Engineer: The target is an addiction module antidote protein from Bifidobacterium, or possibly one domain of it.

Its sequence: MQSKQIQEAATVAYIEDQFKSEDPMLIQSAAGNLARLYGMTTLSQLTGLARPSLYRSLCENGNPSFQTMCRILDAMGYTVSVRRKEQNPNE

The starting 89-residue minibinder: SALLAAAAAVPFSKMRKEGFSAKDIISFGKAVARRMDPETAKKIEEVLDKLEKGEESVDEAVEKLLEVNGEAVRNDPFASPAEVEALLQ

A model of the two together, with the target as the first chain:
Amino acid sequence: MQSKQIQEAATVAYIEDQFKSEDPMLIQSAAGNLARLYGMTTLSQLTGLARPSLYRSLCENGNPSFQTMCRILDAMGYTVSVRRKEQNPNE
Amino acid sequence: SALLAAAAAVPFSKMRKEGFSAKDIISFGKAVARRMDPETAKKIEEVLDKLEKGEESVDEAVEKLLEVNGEAVRNDPFASPAEVEALLQ
């Protein structure tokens, strides 16, 4: 069944674009918007984090730990991976 | 594609309901436009540009975005009406 994946395609496109920006502020903001679209009550149940803690972590002025961010993304079905930046070919 | 346009309708509607800022809606809309055919992308960008300039409200912009996405769905020769309707449920 692909219906849920199809419904998520637009939000996946959004989060992918924001992560490609390589700007930590844009990435954190995008993750927060993704969480709001996903549903904070559901996300609270999945992560075990209280709703007030989720709102505080994901607001514009929030400062979530990396562990917290990974838990939130994992709960929404995303993996966090690291890619080496392409080096200057003349170096 | 028609499936992406249909899928975007749900987040656009929810962003309006949840009171997302114009800035967030514009960022989201640009990601959608980047993955659409050129004609649909142009229409989306025109709506987003007016929203950015303050020429339209969030409510007006979302309504127009939903109309653009609906047109893309109706005009896609490869879209199954049953699959699109199921996605919009």
């Amino acid at each position: 069944m692909q219906s849920k994946q199809i419904q998520e395609a637009a939000t996946v496109a959004y989060i992918e674009d924001q992560f490609k920006s390589e700007d930590p502020m844009l990435i954190q903001s995008a993750a927060g918007n993704l969480a709001r679209l996903y549903g904070m009550t559901t996300l609270s149940q999945l992560t075990g984090l209280a709703r007030p803690s989720l709102y505080r972590s994901l607001c514009e002025n929030g400062n979530p730990s990396f562990q917290t961010m990974c838990r939130i993304l994992d709960a929404m079905g995303y993996t966090v991976s690291v890619r080496r930046k392409e080096q200057n070919p003349n170096e | 594609s028609a499936l992406l346009a249909a899928a975007a309708a749900v987040p656009f509607s929810k962003m309006r309901k949840e009171g997302f800022s114009a800035k967030d809606i514009i960022s989201f809309g640009k990601a959608v436009a980047r993955r659409m055919d050129p004609e649909t992308a142009k229409k989306i960008e025109e709506v987003l540009d007016k929203l950015e300039k303050g020429e339209e409200s969030v409510d007006e912009a979302v309504e127009k975005l939903l109309e653009v996405n609906g047109e893309a769905v109706r005009n896609d020769p490869f879209a199954s009406p049953a699959e699109v309707e199921a996605l919009l449920q």

Where do they meet?

Analyst: Mainly along the target's helices, from Ile6 to Asp17 and around Asn33, Arg36 and Leu37, which face binder helices 1 and 2 and the loop between them. All structures and outcomes here are computed, not measured. Each mutant is compared with the template, the best design so far.

Engineer: What about p.Phe20Tyr with p.Ala31Ile? The binder's loop residue Phe20 rests on target Asn33, Arg36 and Leu37, and Ala31 in helix 2 on target Tyr14 and Asp17.

Analyst: This mutant is predicted to bind far worse. It has no reliable placement on the target, so contacts cannot show whether the added hydroxyl or the branched side chain is responsible.

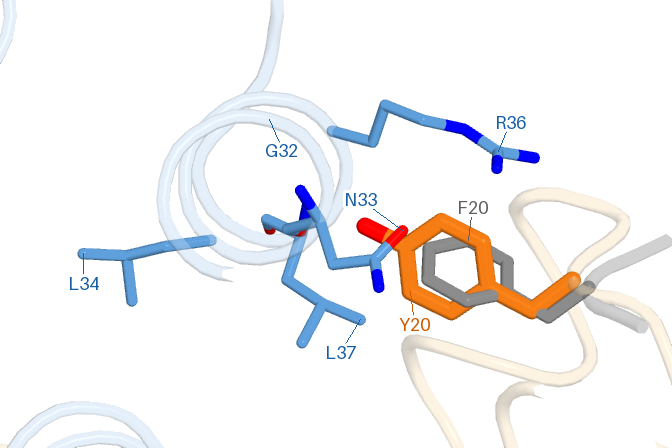
p.Phe20Tyr is overlaid on the template's pose near target Asn33, Arg36 and Leu37, with the old side chain gray, the new orange and the target blue. These views use one predicted model apiece and draw its polar contacts as dashes; some don't hold up in repeat predictions, and the text doesn't count them.

Engineer: And p.Phe20Leu with p.Arg35His? Binder Arg35, in helix 2, hydrogen-bonds to the target's Ala13 backbone and forms salt bridges with its Glu16 and Asp17, close to its like-charged Lys20.

Analyst: The calculation strongly disfavors the pair, and the binding mode is uncertain. Losing an aromatic ring, the salt bridges or both may be the cause.

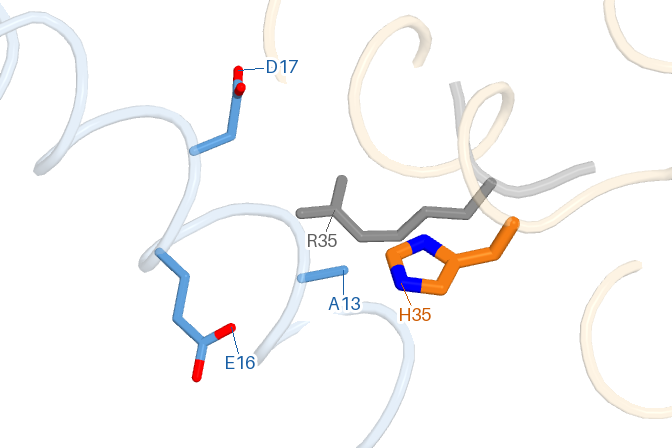
p.Arg35His is shown with target Ala13, Glu16 and Asp17.

Engineer: In helix 1, how do p.Val10Ile and p.Pro11Asn fare? Val10 has no lasting contact, and Pro11 touches target Thr11.

Analyst: They are expected to enhance affinity greatly, and both enter the template. Ile10 lies against target Ser3, Ile6 and Gln7, while Asn11 hydrogen-bonds to that glutamine's backbone and side chain. Better packing, polar bonding and a helix freed of proline could all contribute.

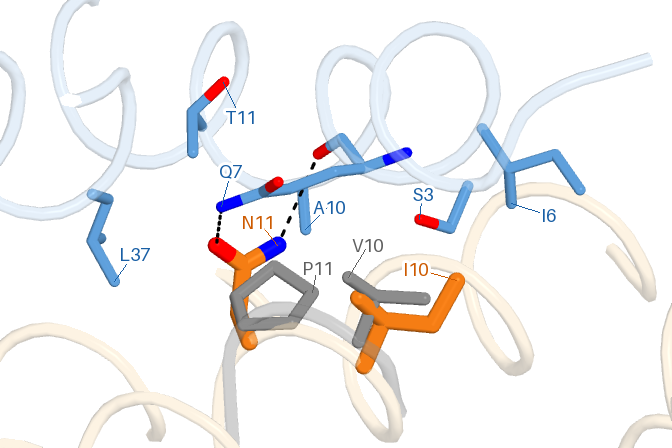
p.Val10Ile and p.Pro11Asn appear beside target Ser3, Ile6, Gln7 and Thr11.

Engineer: What of p.Lys14Ile with p.Ala31Val? Lys14, in helix 1, touches target Leu37 and hydrogen-bonds to its backbone; Ala31 meets target Tyr14 and Asp17.

Analyst: That is a much poorer predicted binder, with no trustworthy pose. Isoleucine's side chain cannot donate the hydrogen bond, and valine may crowd a snug spot.

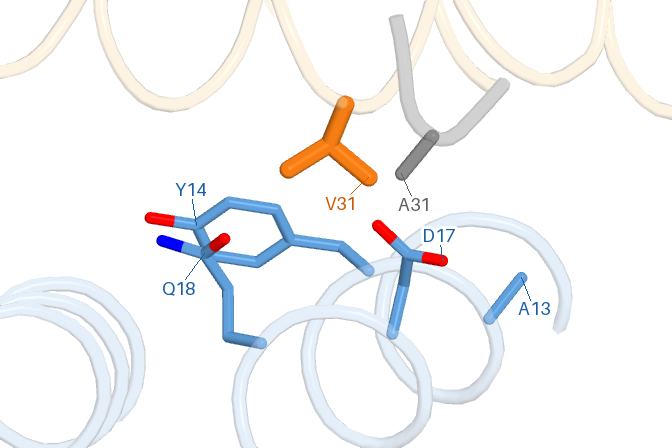
p.Ala31Val is drawn with target Ala13, Tyr14, Asp17 and Gln18.

Engineer: Consider p.Ala7Gly and p.Ala82Glu. Ala7, in helix 1, contacts target Ile6, Gln7, Ala9 and Ala10, while Ala82, in helix 5, has no stable partner.

Analyst: The mutant outperforms in silico and becomes the template. Gly7 only grazes the target and Glu82 gains no persistent contact, so the contacts leave the gain unexplained.

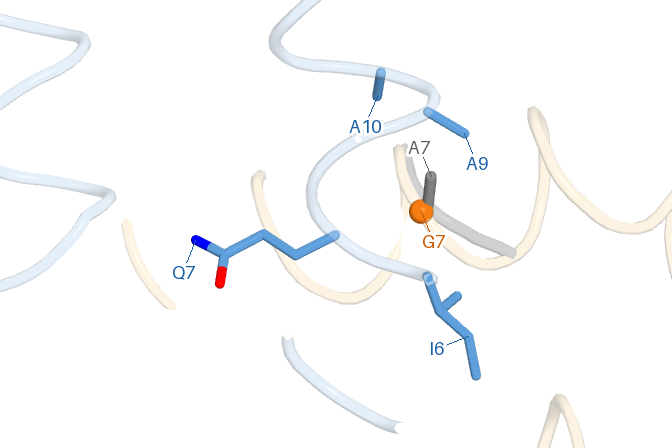
p.Ala7Gly is shown with target Ile6, Gln7, Ala9 and Ala10.

Engineer: How about p.Arg34Trp with p.Arg35Ser? Both helix 2 arginines pair with target Asp17, and Arg35 also with target Glu16.

Analyst: Predicted binding is far worse. Trp34 merely brushes target Asp17, and Ser35 target Ala13. Leaving that acidic patch without salt bridges probably costs more than is gained by a new hydrogen bond from binder Ser27 to target Gln18.

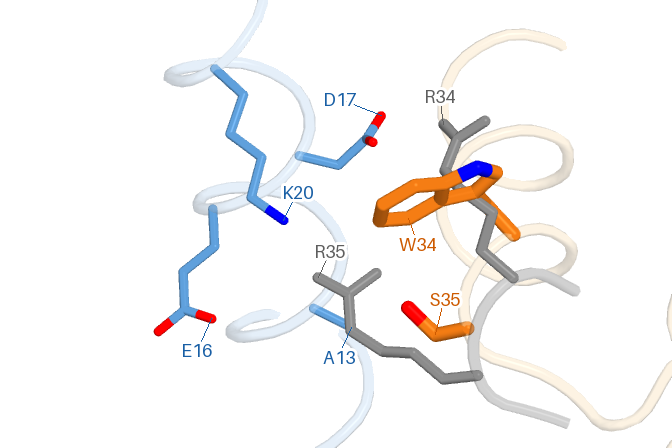
p.Arg34Trp and p.Arg35Ser appear with target Ala13, Glu16, Asp17 and Lys20.

Engineer: And p.Arg35Asp, facing those same acids, with p.Glu83Met? Glu83, in helix 5, has no regular contact.

Analyst: The calculation favors this mutant, and both mutations carry forward. Asp35 and Met83 only skim target Ala13 and Ile6, respectively, but binder Ser27 bonds to target Gln18 and binder Val32 meets target Ala10. Removing repulsion from target Lys20 may help while binder Arg34 keeps its salt bridge, though neither mutation is isolated.

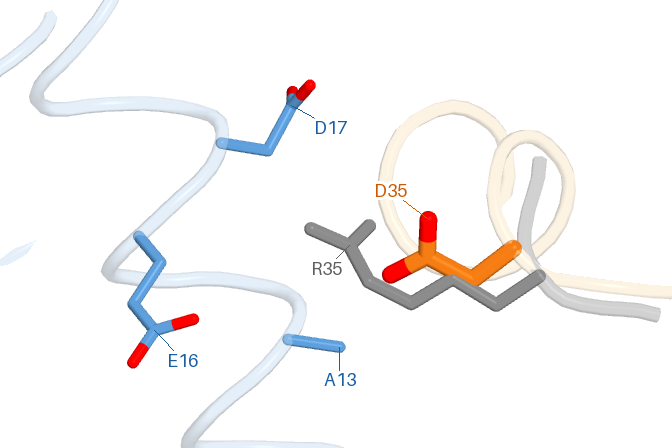
p.Arg35Asp is drawn beside target Ala13, Glu16 and Asp17.

Engineer: What happens with p.Ala31Trp and p.Arg34Asn? Both old residues contact target Asp17, and Ala31 also target Tyr14.

Analyst: They underperform badly in silico. Trp31 reaches target Ala13, Tyr14 and Asp17, but the salt bridge goes, and binder Phe28 loses target Ala10 and Thr11. The large ring may wedge the helices apart.

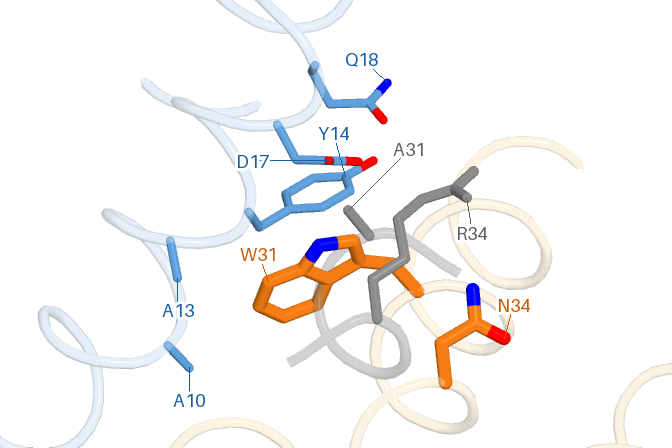
p.Ala31Trp and p.Arg34Asn are shown near target Ala13, Tyr14 and Asp17.

Engineer: Take p.Ala6Leu with p.Phe20Tyr. Ala6, in helix 1, grazes target Ile6, and Phe20 covers target Asn33, Arg36 and Leu37.

Analyst: Expected affinity falls sharply, and no dependable pose emerges. Tyrosine's hydroxyl may be hard to bury there, although leucine could share the blame.

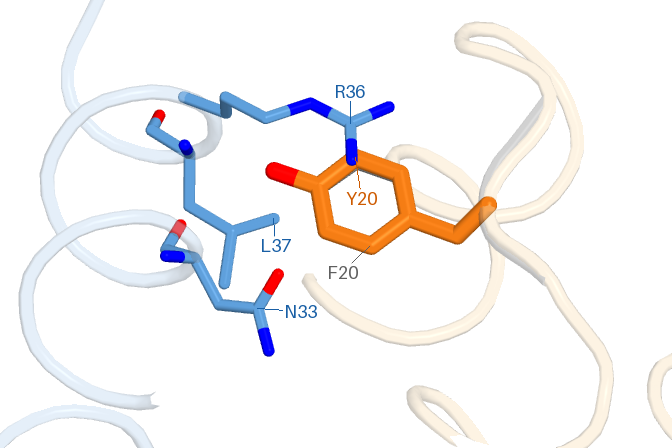
p.Phe20Tyr is superimposed on the template's pose beside target Asn33, Arg36 and Leu37.

Engineer: And p.Phe20Gln at that patch, with p.Glu18Trp? Glu18, in helix 1, lightly touches target Arg36.

Analyst: The pair is heavily disfavored by the calculation. Neither new residue holds a contact, and hydrogen bonds from binder Lys14 and Asp24 to target Leu37 and Asn33 disappear. This suggests the phenyl ring steadies its neighbors.

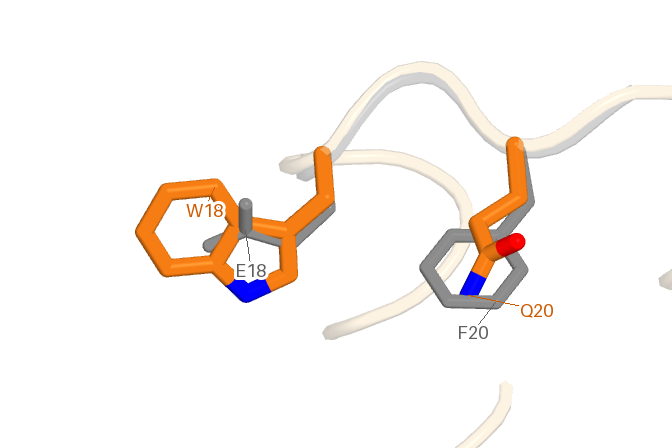
p.Phe20Gln and p.Glu18Trp are shown with the old binder laid onto the new pose.

Engineer: What about p.Ile10Pro with p.Glu18Asn? Ile10 sits against target Ile6 and Gln7, and Glu18 just reaches target Arg36.

Analyst: The mutant is predicted to bind much worse and cannot be placed reliably. Proline lacks a backbone amide hydrogen and may distort helix 1.

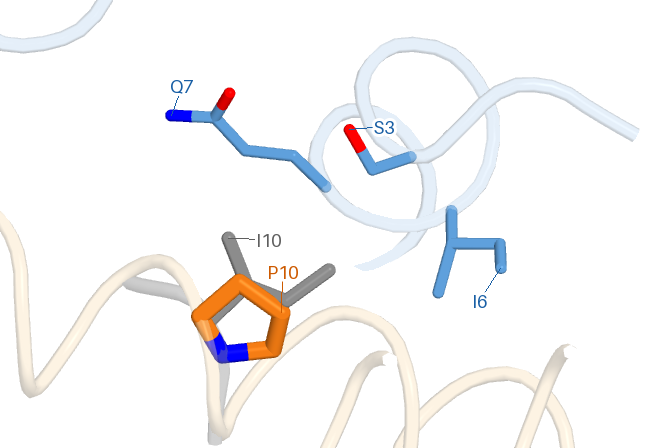
p.Ile10Pro is overlaid on the template's pose near target Ser3, Ile6 and Gln7.

Engineer: How do p.Met15Val and p.Ala31Phe fare? Met15, in helix 1, leans on target Leu37, and Ala31 on target Tyr14 and Asp17.

Analyst: They give a far poorer predicted binder with an unresolved pose. Crowding at binder position 31 would also fit the isoleucine, valine and tryptophan results, though each has a second mutation.

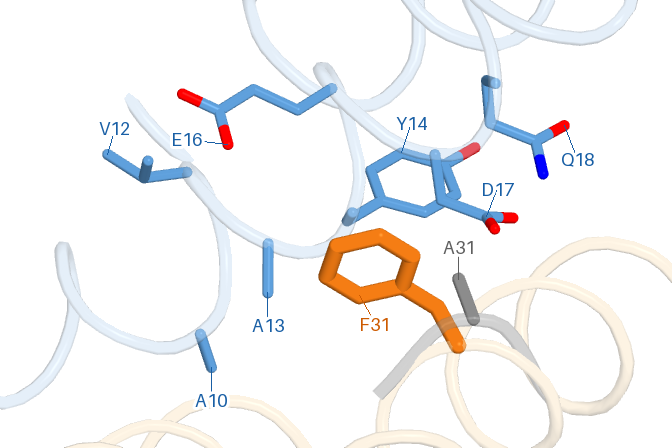
p.Ala31Phe is laid onto the template's pose beside target Ala13, Tyr14 and Asp17.

Engineer: In helix 2, what of p.Asp24His and p.Ser27Asp? Asp24 hydrogen-bonds to target Asn33, and Ser27 to target Gln18.

Analyst: They are expected to reduce affinity. His24 keeps the bond to target Asn33, whereas Asp27 only brushes target Tyr14 and Gln18. The lost serine bond is a plausible cause.

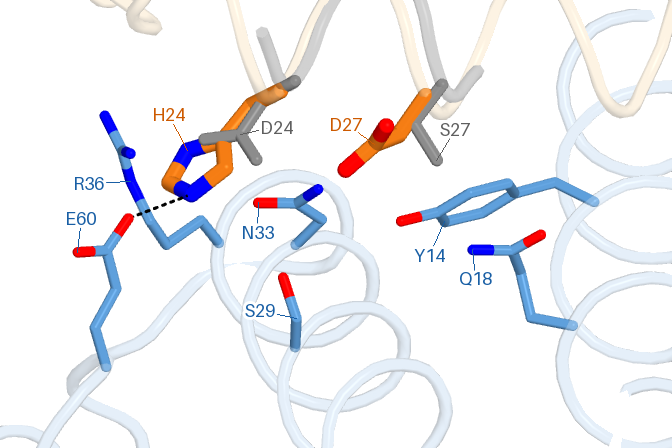
p.Asp24His and p.Ser27Asp appear with target Tyr14, Gln18 and Asn33.

Engineer: And p.Ala8Ile with p.Gln89Met? Ala8, in helix 1, skims target Ala10, and the terminal Gln89 skims target Ser3.

Analyst: In silico, this mutant underperforms by a wide margin. Ile8 still hardly reaches the target and Met89 has no lasting contact. Binder Phe28 and Val32 both lose target Ala10, so the added bulk may disturb nearby packing.

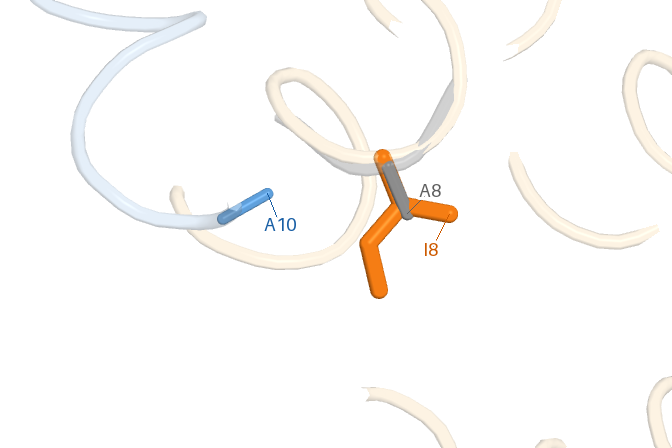
p.Ala8Ile is drawn with target Ala10.

Engineer: Consider p.Phe28Trp with p.Asp35Lys. Phe28, in helix 2, nestles among target Ala10, Thr11, Tyr14 and Leu37, while Asp35 grazes target Ala13.

Analyst: Modelled binding is far worse. Trp28 trades target Ala10 for Asn33, and binder Asn11 loses its bond to the target's Gln7 backbone. The larger ring may shift the fit, while Lys35, against target Ala13, could restore repulsion from target Lys20.

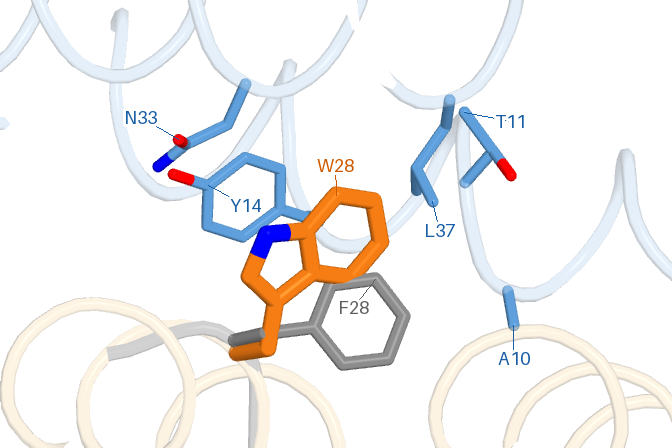
p.Phe28Trp is shown among target Ala10, Thr11, Tyr14, Asn33 and Leu37.

Engineer: What about p.Leu3Phe with p.Phe20Ala? Leu3, in helix 1, contacts target Ile6 and Ala9, and Phe20 the patch around target Arg36.

Analyst: The calculation strongly disfavors them. The pose changes, with Phe3 against target Val12, Leu34, Leu37, Tyr38 and Tyr78, and Ala20 without a stable partner. Losing the loop's anchor while adding a ring elsewhere may redirect the binder.

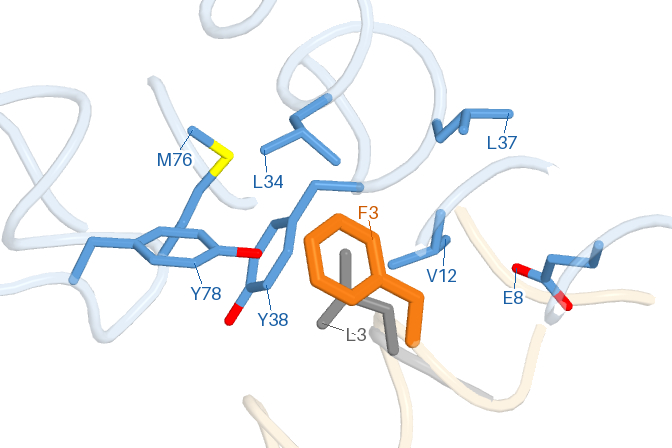
p.Leu3Phe appears near target Val12, Leu34, Leu37, Tyr38 and Tyr78, with the old binder laid onto the new pose.

Engineer: And p.Asn11Ala with p.Glu82Pro? Asn11 hydrogen-bonds to target Gln7, and Glu82 now touches target Met1.

Analyst: Predicted binding is essentially unchanged, so the template stays. Ala11 only brushes target Gln7 and Leu37, and Pro82 keeps target Met1. The asparagine's bonds seem dispensable, suggesting the earlier gain owes more to Ile10 or to removing Pro11.

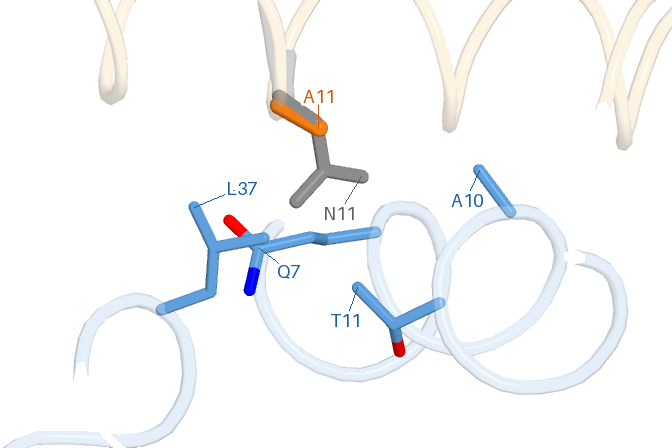
p.Asn11Ala is drawn with target Gln7, Ala10, Thr11 and Leu37.

Engineer: How about p.Phe20Tyr with p.Ser27Tyr? Phe20 rests on target Asn33, Arg36 and Leu37, and Ser27 bonds to target Gln18.

Analyst: They are expected to reduce affinity greatly, and no convincing pose forms. Every Tyr20 mutant behaves this way, which implicates the hydroxyl without isolating it.

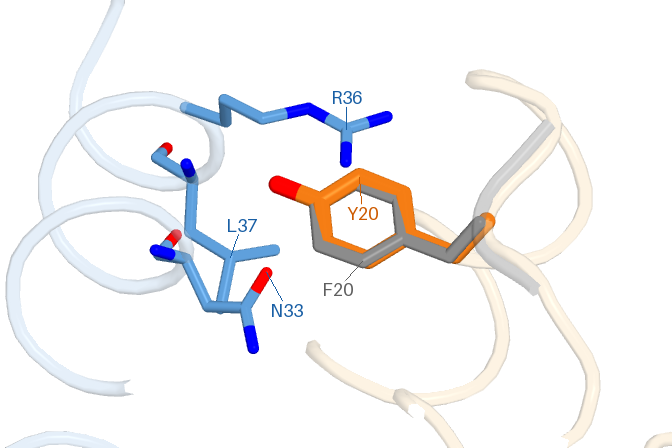
p.Phe20Tyr is placed on the template's pose near target Asn33, Arg36 and Leu37.

Engineer: Which design is best overall?

Analyst: The template carrying p.Ala7Gly, p.Val10Ile, p.Pro11Asn, p.Arg35Asp, p.Ala82Glu and p.Glu83Met. It is predicted to bind far better than the start, with a confidently modelled interface.

Its sequence: SALLAAGAAINFSKMRKEGFSAKDIISFGKAVARDMDPETAKKIEEVLDKLEKGEESVDEAVEKLLEVNGEAVRNDPFASPEMVEALLQ

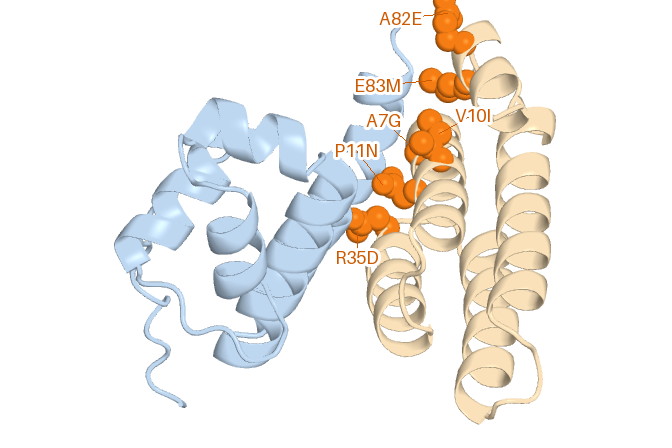
The final complex shows the target in pale blue, the binder in pale orange and the changed side chains as orange spheres.

Engineer: What does this target want from a binder?

Analyst: The predictions favor phenylalanine at binder position 20, against target Asn33, Arg36 and Leu37, and at 28, against target Ala10, Thr11, Tyr14 and Leu37. They also favor a small Ala31 facing target Tyr14 and an aliphatic Ile10 beside target Ile6. Around this core, they favor hydrogen bonds from Lys14 to the target's Leu37 backbone, Asp24 to target Asn33 and Ser27 to target Gln18, plus Arg34's salt bridge to target Asp17.

Binder position 35 needs no positive charge, and 11 appears to tolerate alanine. The predictions argue against replacing Phe20 or Arg34, adding bulk at 8, 28 or 31, and putting proline at 10. Because the mutations come in pairs, each of these preferences remains an inference.